Student: A helical phenylalanine of the target, Replication P, lies against two helices of our 70-residue minibinder.

The target sequence is: MSQVTTLNQTTTKQAPVIAEKLIDRVFEQLIASCPTLLTVQPEQLKILKQQWILGFAENGIKTFEQVKRGMAAARAKTNGYLPSVGEFISWCNNYNNHELGLPTLEELEARLQKYFGYAKEPHNFKFRSRAEYYLLKTIYDGYGKKKWEDCQKAMPKILAEVVEKARTGFEFPQIPELLEKKPKVIPPEVSKNGLAKIKEIMGIA

The starting binder is: SKKELVKKLREKGSFYSGEALEIFLEYVLEDLGIPISFEKRKEIAELFDELKYNFKIPGFAEEFVKEVFN

Predicted structure:
Amino acid sequence: MSQVTTLNQTTTKQAPVIAEKLIDRVFEQLIASCPTLLTVQPEQLKILKQQWILGFAENGIKTFEQVKRGMAAARAKTNGYLPSVGEFISWCNNYNNHELGLPTLEELEARLQKYFGYAKEPHNFKFRSRAEYYLLKTIYDGYGKKKWEDCQKAMPKILAEVVEKARTGFEFPQIPELLEKKPKVIPPEVSKNGLAKIKEIMGIA
Amino acid sequence: SKKELVKKLREKGSFYSGEALEIFLEYVLEDLGIPISFEKRKEIAELFDELKYNFKIPGFAEEFVKEVFN
Repeated sequence: MSQVTTLNQTTTKQAPVIAEKLIDRVFEQLIASCPTLLTVQPEQLKILKQQWILGFAENGIKTFEQVKRGMAAARAKTNGYLPSVGEFISWCNNYNNHELGLPTLEELEARLQKYFGYAKEPHNFKFRSRAEYYLLKTIYDGYGKKKWEDCQKAMPKILAEVVEKARTGFEFPQIPELLEKKPKVIPPEVSKNGLAKIKEIMGIA
Repeated sequence: SKKELVKKLREKGSFYSGEALEIFLEYVLEDLGIPISFEKRKEIAELFDELKYNFKIPGFAEEFVKEVFN
């Protein structure tokens, strides 16, 4: 009968091979820090490694830097309990907002306010990442004339969703380049209406 | 001061609508201390987008400050 490694090799070659190398490194280090692994029978250890190889391949764990983050989290836990593969994967991808080019929730209002002036000219705004462009555009487009209270309530959820997308390697859209256009100047009588509206919005009589 | 606001809008606001808005909101929120809700800031930004190239017209920054702030 074919060995379990043969099954893994016939599904996808690149992802399982990369994951296998990472898993070998991970388990070498986990055995040193998680003595309960020494009580696992060799046949069960082999199955365990194979499930972790699949988990890594399916969840985009591709680099030793991701594994280093997971191993650091494993060392910071007291006790020798082996984490689930899902827990370890979440540690591998636990990038903070700034590492992802995203604002924290505390910074988000200030960044959004600055974006307001560039919504029609995004190429002129210095986004920290494509993820930040997606974030600010999603808030701007989704919360046009809604009450501010409703926009505030939605921000933590929208930010958390974008952070998770960034952590899992979502391909964010490119920031549009402006095609060159002739600038338009509004006639003075029309521009006076705009000035009057700005004055009215500010509540200055 | 209103004179300083006019100078900034004339020199820096004429190129990008975003800079004109940033200059305006800094003056209102920080110099005048008038709080503006995010709804109103977004509404003002949409009006600035309509006006963005008018800051290139000589005298428009002066007219803007006069009309908006008396």

How is each candidate judged?

Tutor: Against the incumbent, the best design so far. All structures and outcomes are inferred from computed models, not measured. Your phenylalanine is Phe116; throughout, residues numbered above 100 are the target's and the rest are the binder's.

Student: How does predicted binding shift, if at all, with L51M?

Tutor: It shifts downward. Leu51, in binder helix 3, rests on the target's Ser191. The methionine candidate cannot be placed reliably, so its contacts offer no explanation.

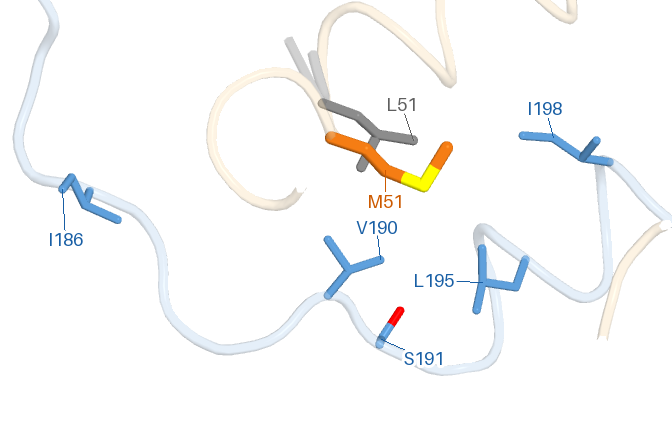
L51M near Ser191 and Ile198, with the old side chain gray, the new one orange and target residues blue. Throughout, dashed lines are the polar contacts of just the one model drawn; the text follows the consensus of the predictions, so the two can differ.

Student: True or false: L21Y, E39D and K42R together boost predicted affinity.

Tutor: True, and this becomes the incumbent. In helix 2, Tyr21 keeps leucine's contacts with Phe116 and Gly117 and adds a hydrogen bond to Gln113's backbone. In helix 3, Asp39 retains the bond to Trp148's backbone and also leans on that residue. Arg42 trades Tyr140 for Phe116 and bonds to the backbone of Tyr143 and Gly144. The added bonds may help, but no mutation earns sole credit.

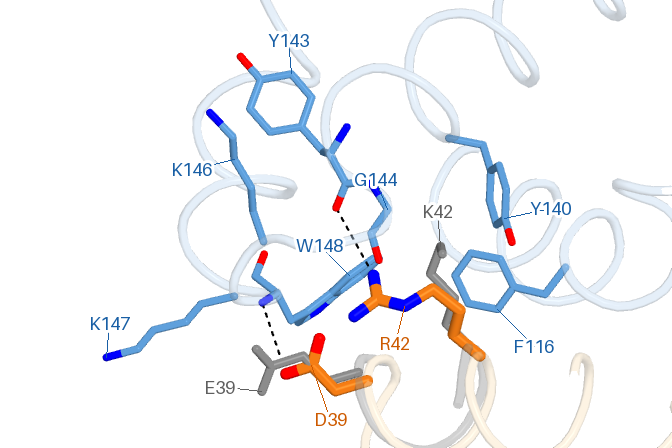
K42R and E39D with the target's Phe116, Tyr143, Gly144 and Trp148.

Student: Does R41V lose predicted affinity?

Tutor: Yes, it does. Arg41, in helix 3, lies against Gln113 and Phe116, whereas the short, branched valine reaches only Gln113. Nearby, Asp39 loses its hold on Trp148.

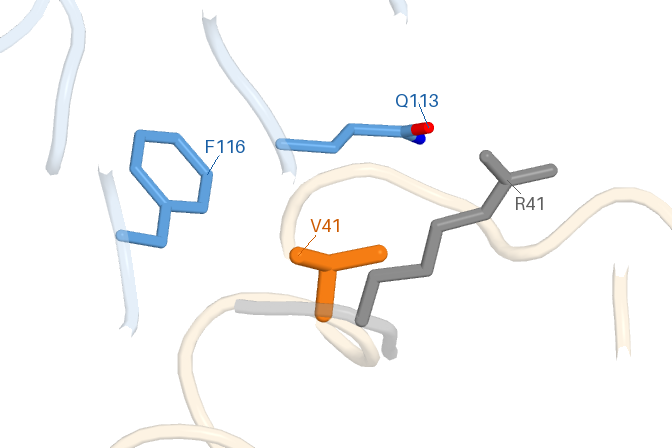
R41V beside the target's Gln113 and Phe116.

Student: Should R41Y be considered a downgrade?

Tutor: Yes, a predicted downgrade. Tyrosine only grazes Gln113 and Phe116, suggesting that a rigid ring fits here less well than flexible arginine.

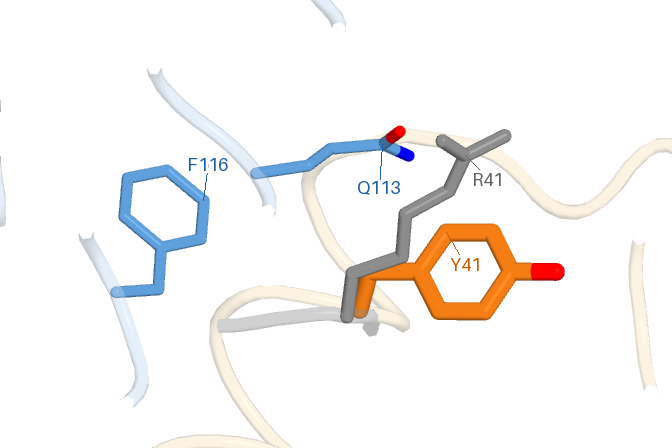
R41Y beside the target's Gln113 and Phe116.

Student: Which way does modelled binding move with A45R, I57E and N70H?

Tutor: Sharply downward. In helix 3, Ala45 sits against Phe116; arginine instead bonds to Gly117's backbone and forms a salt bridge with Glu121. In the loops, Glu57 settles onto Val185, and His70 bonds to Lys199 as Asn70's backbone did. However, Ser17, Glu19 and Tyr21 lose hydrogen bonds to the target. Arginine may crowd helix 2, though its effect is not isolated.

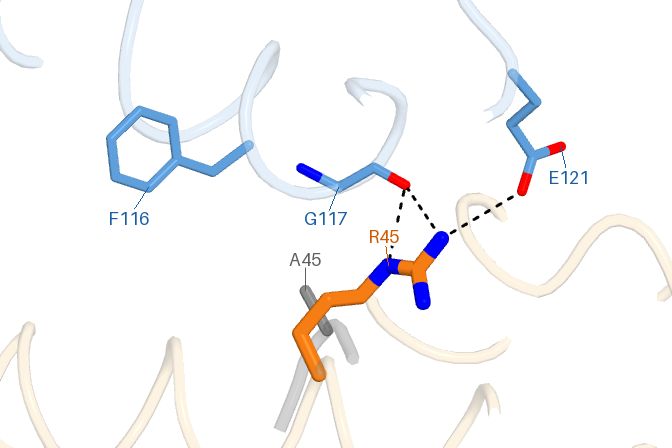
A45R with the target's Phe116, Gly117 and Glu121.

Student: True or false: Y16D with E22P raises expected affinity.

Tutor: False; it falls. Loop residue 16 exchanges a faint touch on Glu121 for a hydrogen bond to Tyr118. In helix 2, Pro22 keeps Lys114 but loses glutamate's bond to Tyr118. Proline may also distort the helix, since Ser17 and Tyr21 lose bonds, but either mutation could be responsible.

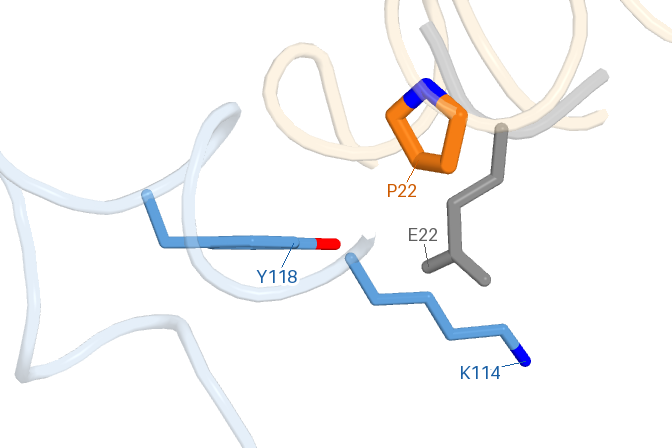
E22P beside the target's Lys114 and Tyr118.

Student: Does A45S cost affinity?

Tutor: Yes, a loss is predicted. Serine stays against Phe116 and bonds to its backbone, while Tyr21 loses its bond to Gln113. This spot probably prefers something both small and nonpolar.

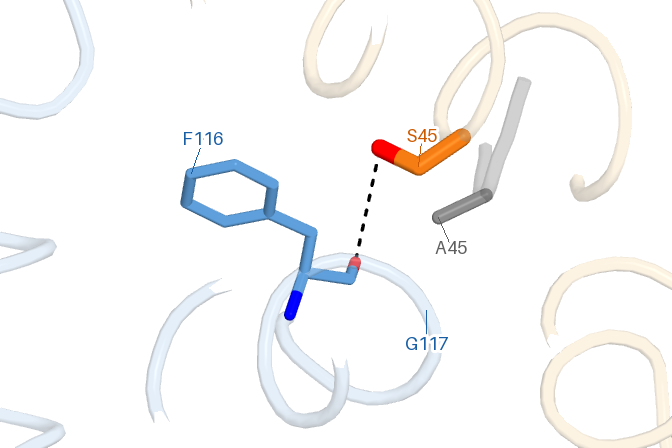
A45S beside the target's Phe116 and Gly117.

Student: Is F38M a step down from the incumbent?

Tutor: No, a predicted upgrade, and it is carried forward. In helix 3, Met38 touches Glu109, Gln113, Phe116 and Trp148, just as phenylalanine does. The contacts don't explain the gain, though a flexible nonpolar chain may fit more comfortably.

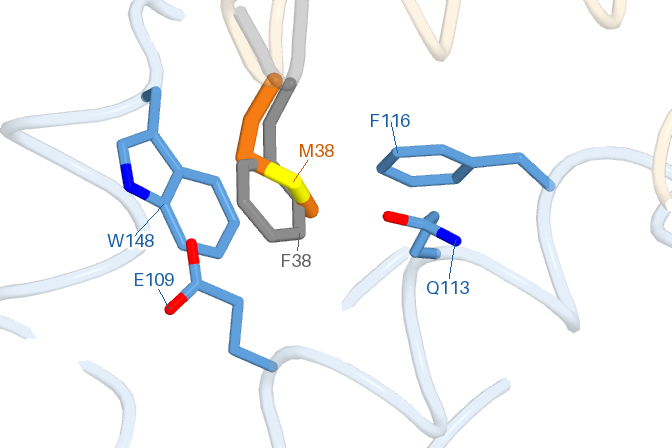
F38M among the target's Glu109, Gln113, Phe116 and Trp148.

Student: How does computed binding respond to F48Y?

Tutor: It drops. Phe48, in helix 3, presses on Ile198, while tyrosine finds no lasting partner on the target. Its hydroxyl is probably ill suited to that nonpolar setting.

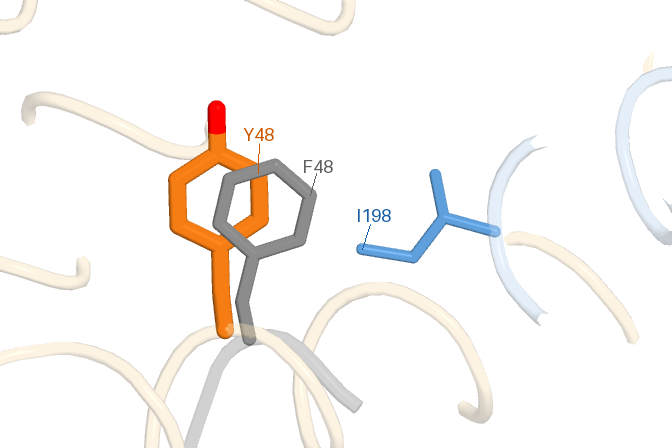
F48Y beside the target's Ile198.

Student: True or false: M38F, R41T and R42W strengthen predicted binding.

Tutor: False; it weakens greatly. Phe38 swaps Phe116 for Met155, and Thr41 preserves the hydrogen bond to Gln113. Trp42 keeps arginine's packing partners but loses its bonds to the backbone of Gly144 and Lys146. That loss and the reversal at position 38 may both contribute.

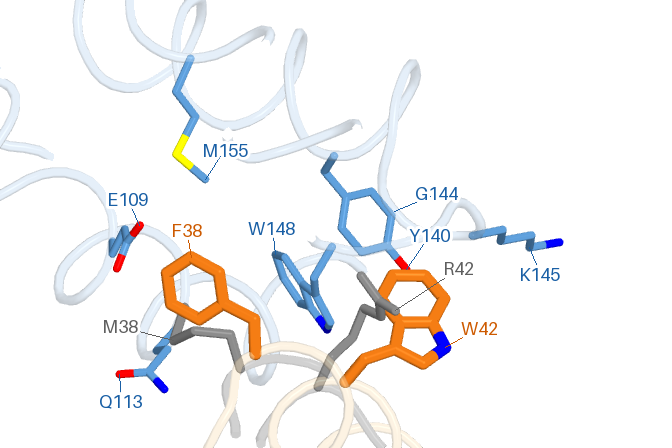
R42W and M38F with the target's Tyr140, Gly144, Trp148 and Met155.

Student: Does M38Q lose affinity in the model?

Tutor: Yes, a great deal. Glutamine keeps Gln113 and Trp148 but lets go of Glu109 and Phe116. It is about methionine's size, so its polarity is the likely problem.

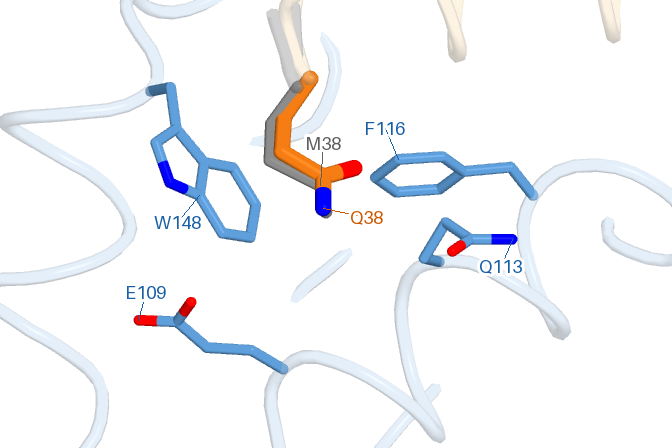
M38Q among the target's Glu109, Gln113, Phe116 and Trp148.

Student: Is the candidate with M38F, F48Y and N54L a downgrade?

Tutor: Yes, a large one is predicted. Phe38 loses Gln113, and Tyr48 merely brushes Ile198. Farther along helix 3, Leu54 touches Val190 but cannot supply asparagine's hydrogen bond to Ile186's backbone. Phe38 and Tyr48 each fare worse in single comparisons; leucine's share is unknown.

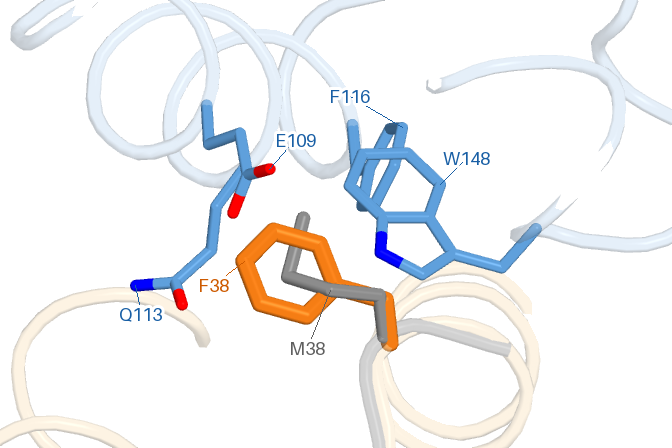
M38F among the target's Glu109, Gln113, Phe116 and Trp148.

Student: How do Y16N, R41Y and E63I shift predicted binding?

Tutor: Downward. Residue 16 still touches Asn124, and residue 63, in helix 4, remains marginal. Tyr41 gains Phe116 but gives up arginine's hydrogen bond to Gln113. The decline agrees with R41Y alone, without clearing the other mutations.

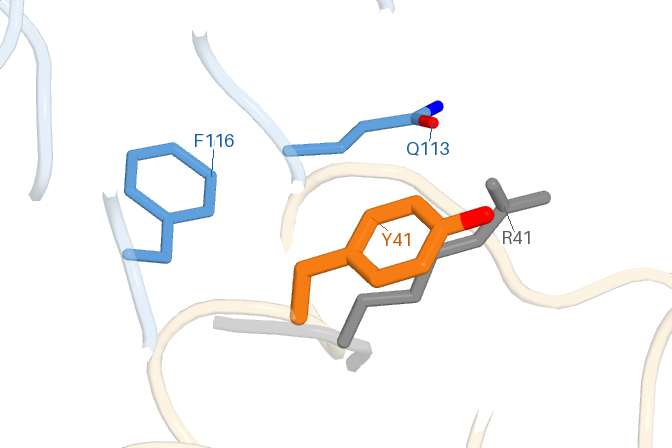
R41Y with the target's Gln113 and Phe116.

Student: True or false: M38L boosts computed affinity.

Tutor: False; it goes down. Leucine meets the same target residues as methionine, yet Asp39 and Arg42 lose their bonds to the backbone of Trp148, Gly144 and Lys146, with Arg42 turning to Tyr140. Perhaps the branched chain nudges helix 3.

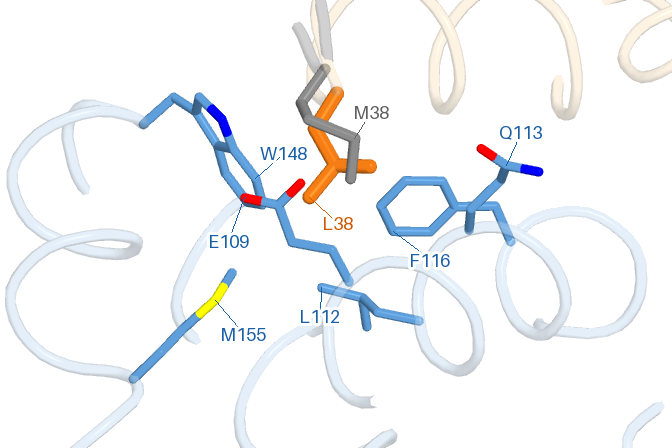
M38L among the target's Glu109, Gln113, Phe116 and Trp148.

Student: Does R42K give up affinity?

Tutor: No, predicted affinity is about level, and the incumbent keeps arginine. Lysine loses the bonds to Gly144 and Lys146 but lies against Phe116, Tyr140 and Tyr143. Those bonds therefore seem dispensable when another long, positive side chain fills the space.

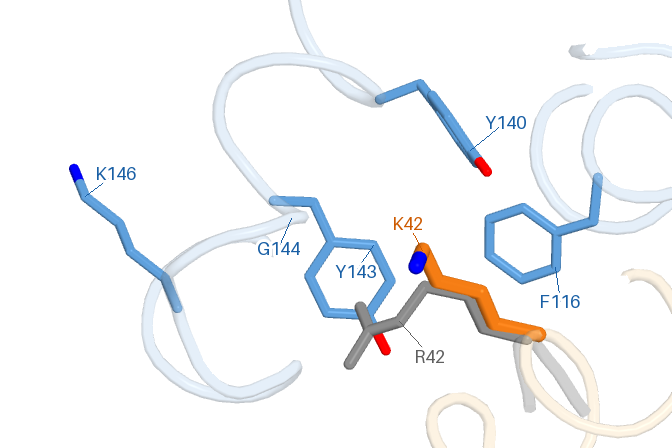
R42K with the target's Phe116, Tyr140, Tyr143, Gly144 and Lys146.

Student: Should I36L with L51M count as a downgrade?

Tutor: No, a modelled upgrade, and both are kept. Loop residue 36 loosens its contact with Ala205, while Met51 leaves Ser191 for Gly194 and Ile198, a surface suited to a nonpolar chain. Glu46 gains a hydrogen bond to Tyr140, and Glu67 a salt bridge with Lys199. Since L51M alone sets the starting design back, the gain may come from Leu36 or depend on the surrounding mutations.

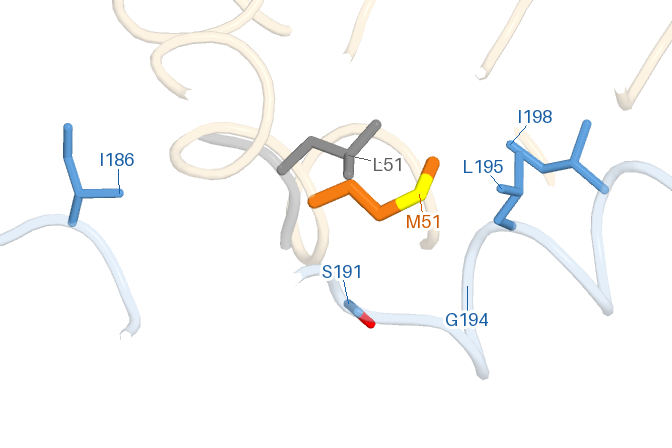
L51M with the target's Ser191, Gly194 and Ile198.

Student: Where does expected binding go with K56V and F69P?

Tutor: Down. In helix 3, Val56 loses lysine's light touch on Pro183. In helix 4, Pro69 meets Ile204, whereas phenylalanine skims Met202. Met51 and Val68 both lose Ile198, possibly because proline disturbs the helix, though the mutations are not separated.

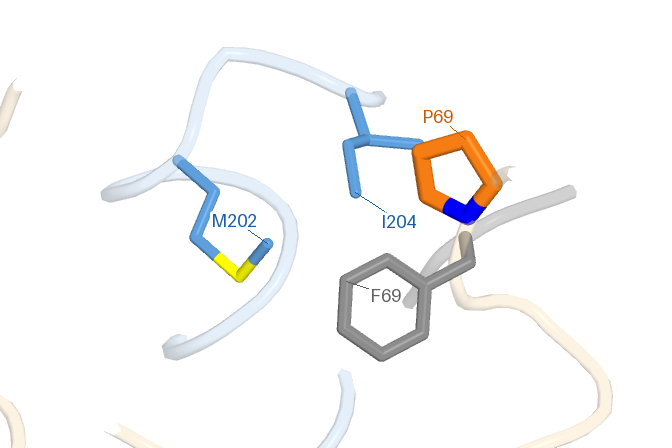
F69P beside the target's Met202 and Ile204.

Student: Which design is best overall?

Tutor: The one carrying L21Y, I36L, F38M, E39D, K42R and L51M. It is predicted to bind far better than the start, with a confidently modelled interface.

Its sequence is: SKKELVKKLREKGSFYSGEAYEIFLEYVLEDLGIPLSMDKRREIAELFDEMKYNFKIPGFAEEFVKEVFN

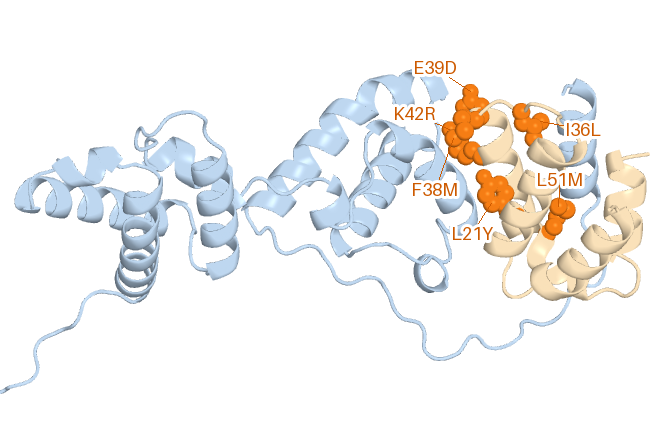
The final complex, with the target pale blue, the binder pale orange and side chains that differ from the start as orange spheres.

Student: What does this target want from a binder?

Tutor: Around the target's Phe116 and Trp148, the predictions favor flexible, nonpolar methionine at binder position 38, arginine at 41 reaching Gln113, arginine or lysine at 42, and small alanine at 45. Tyr21 and Asp39 bond to the target's backbone, though their support comes only from a combined change.

Along the target helix bearing Ile198, they favor nonpolar side chains: Phe48 and, in the final setting, Met51, with Leu47, Phe64 and Val68 also covering that surface.

They disfavor polar, branched or aromatic replacements at 38, valine or tyrosine at 41, and an added hydroxyl at 45 or 48. Helical prolines are suspect, but appear only alongside other mutations. A new hydrogen bond is no assurance of a predicted gain, especially when existing ones are lost.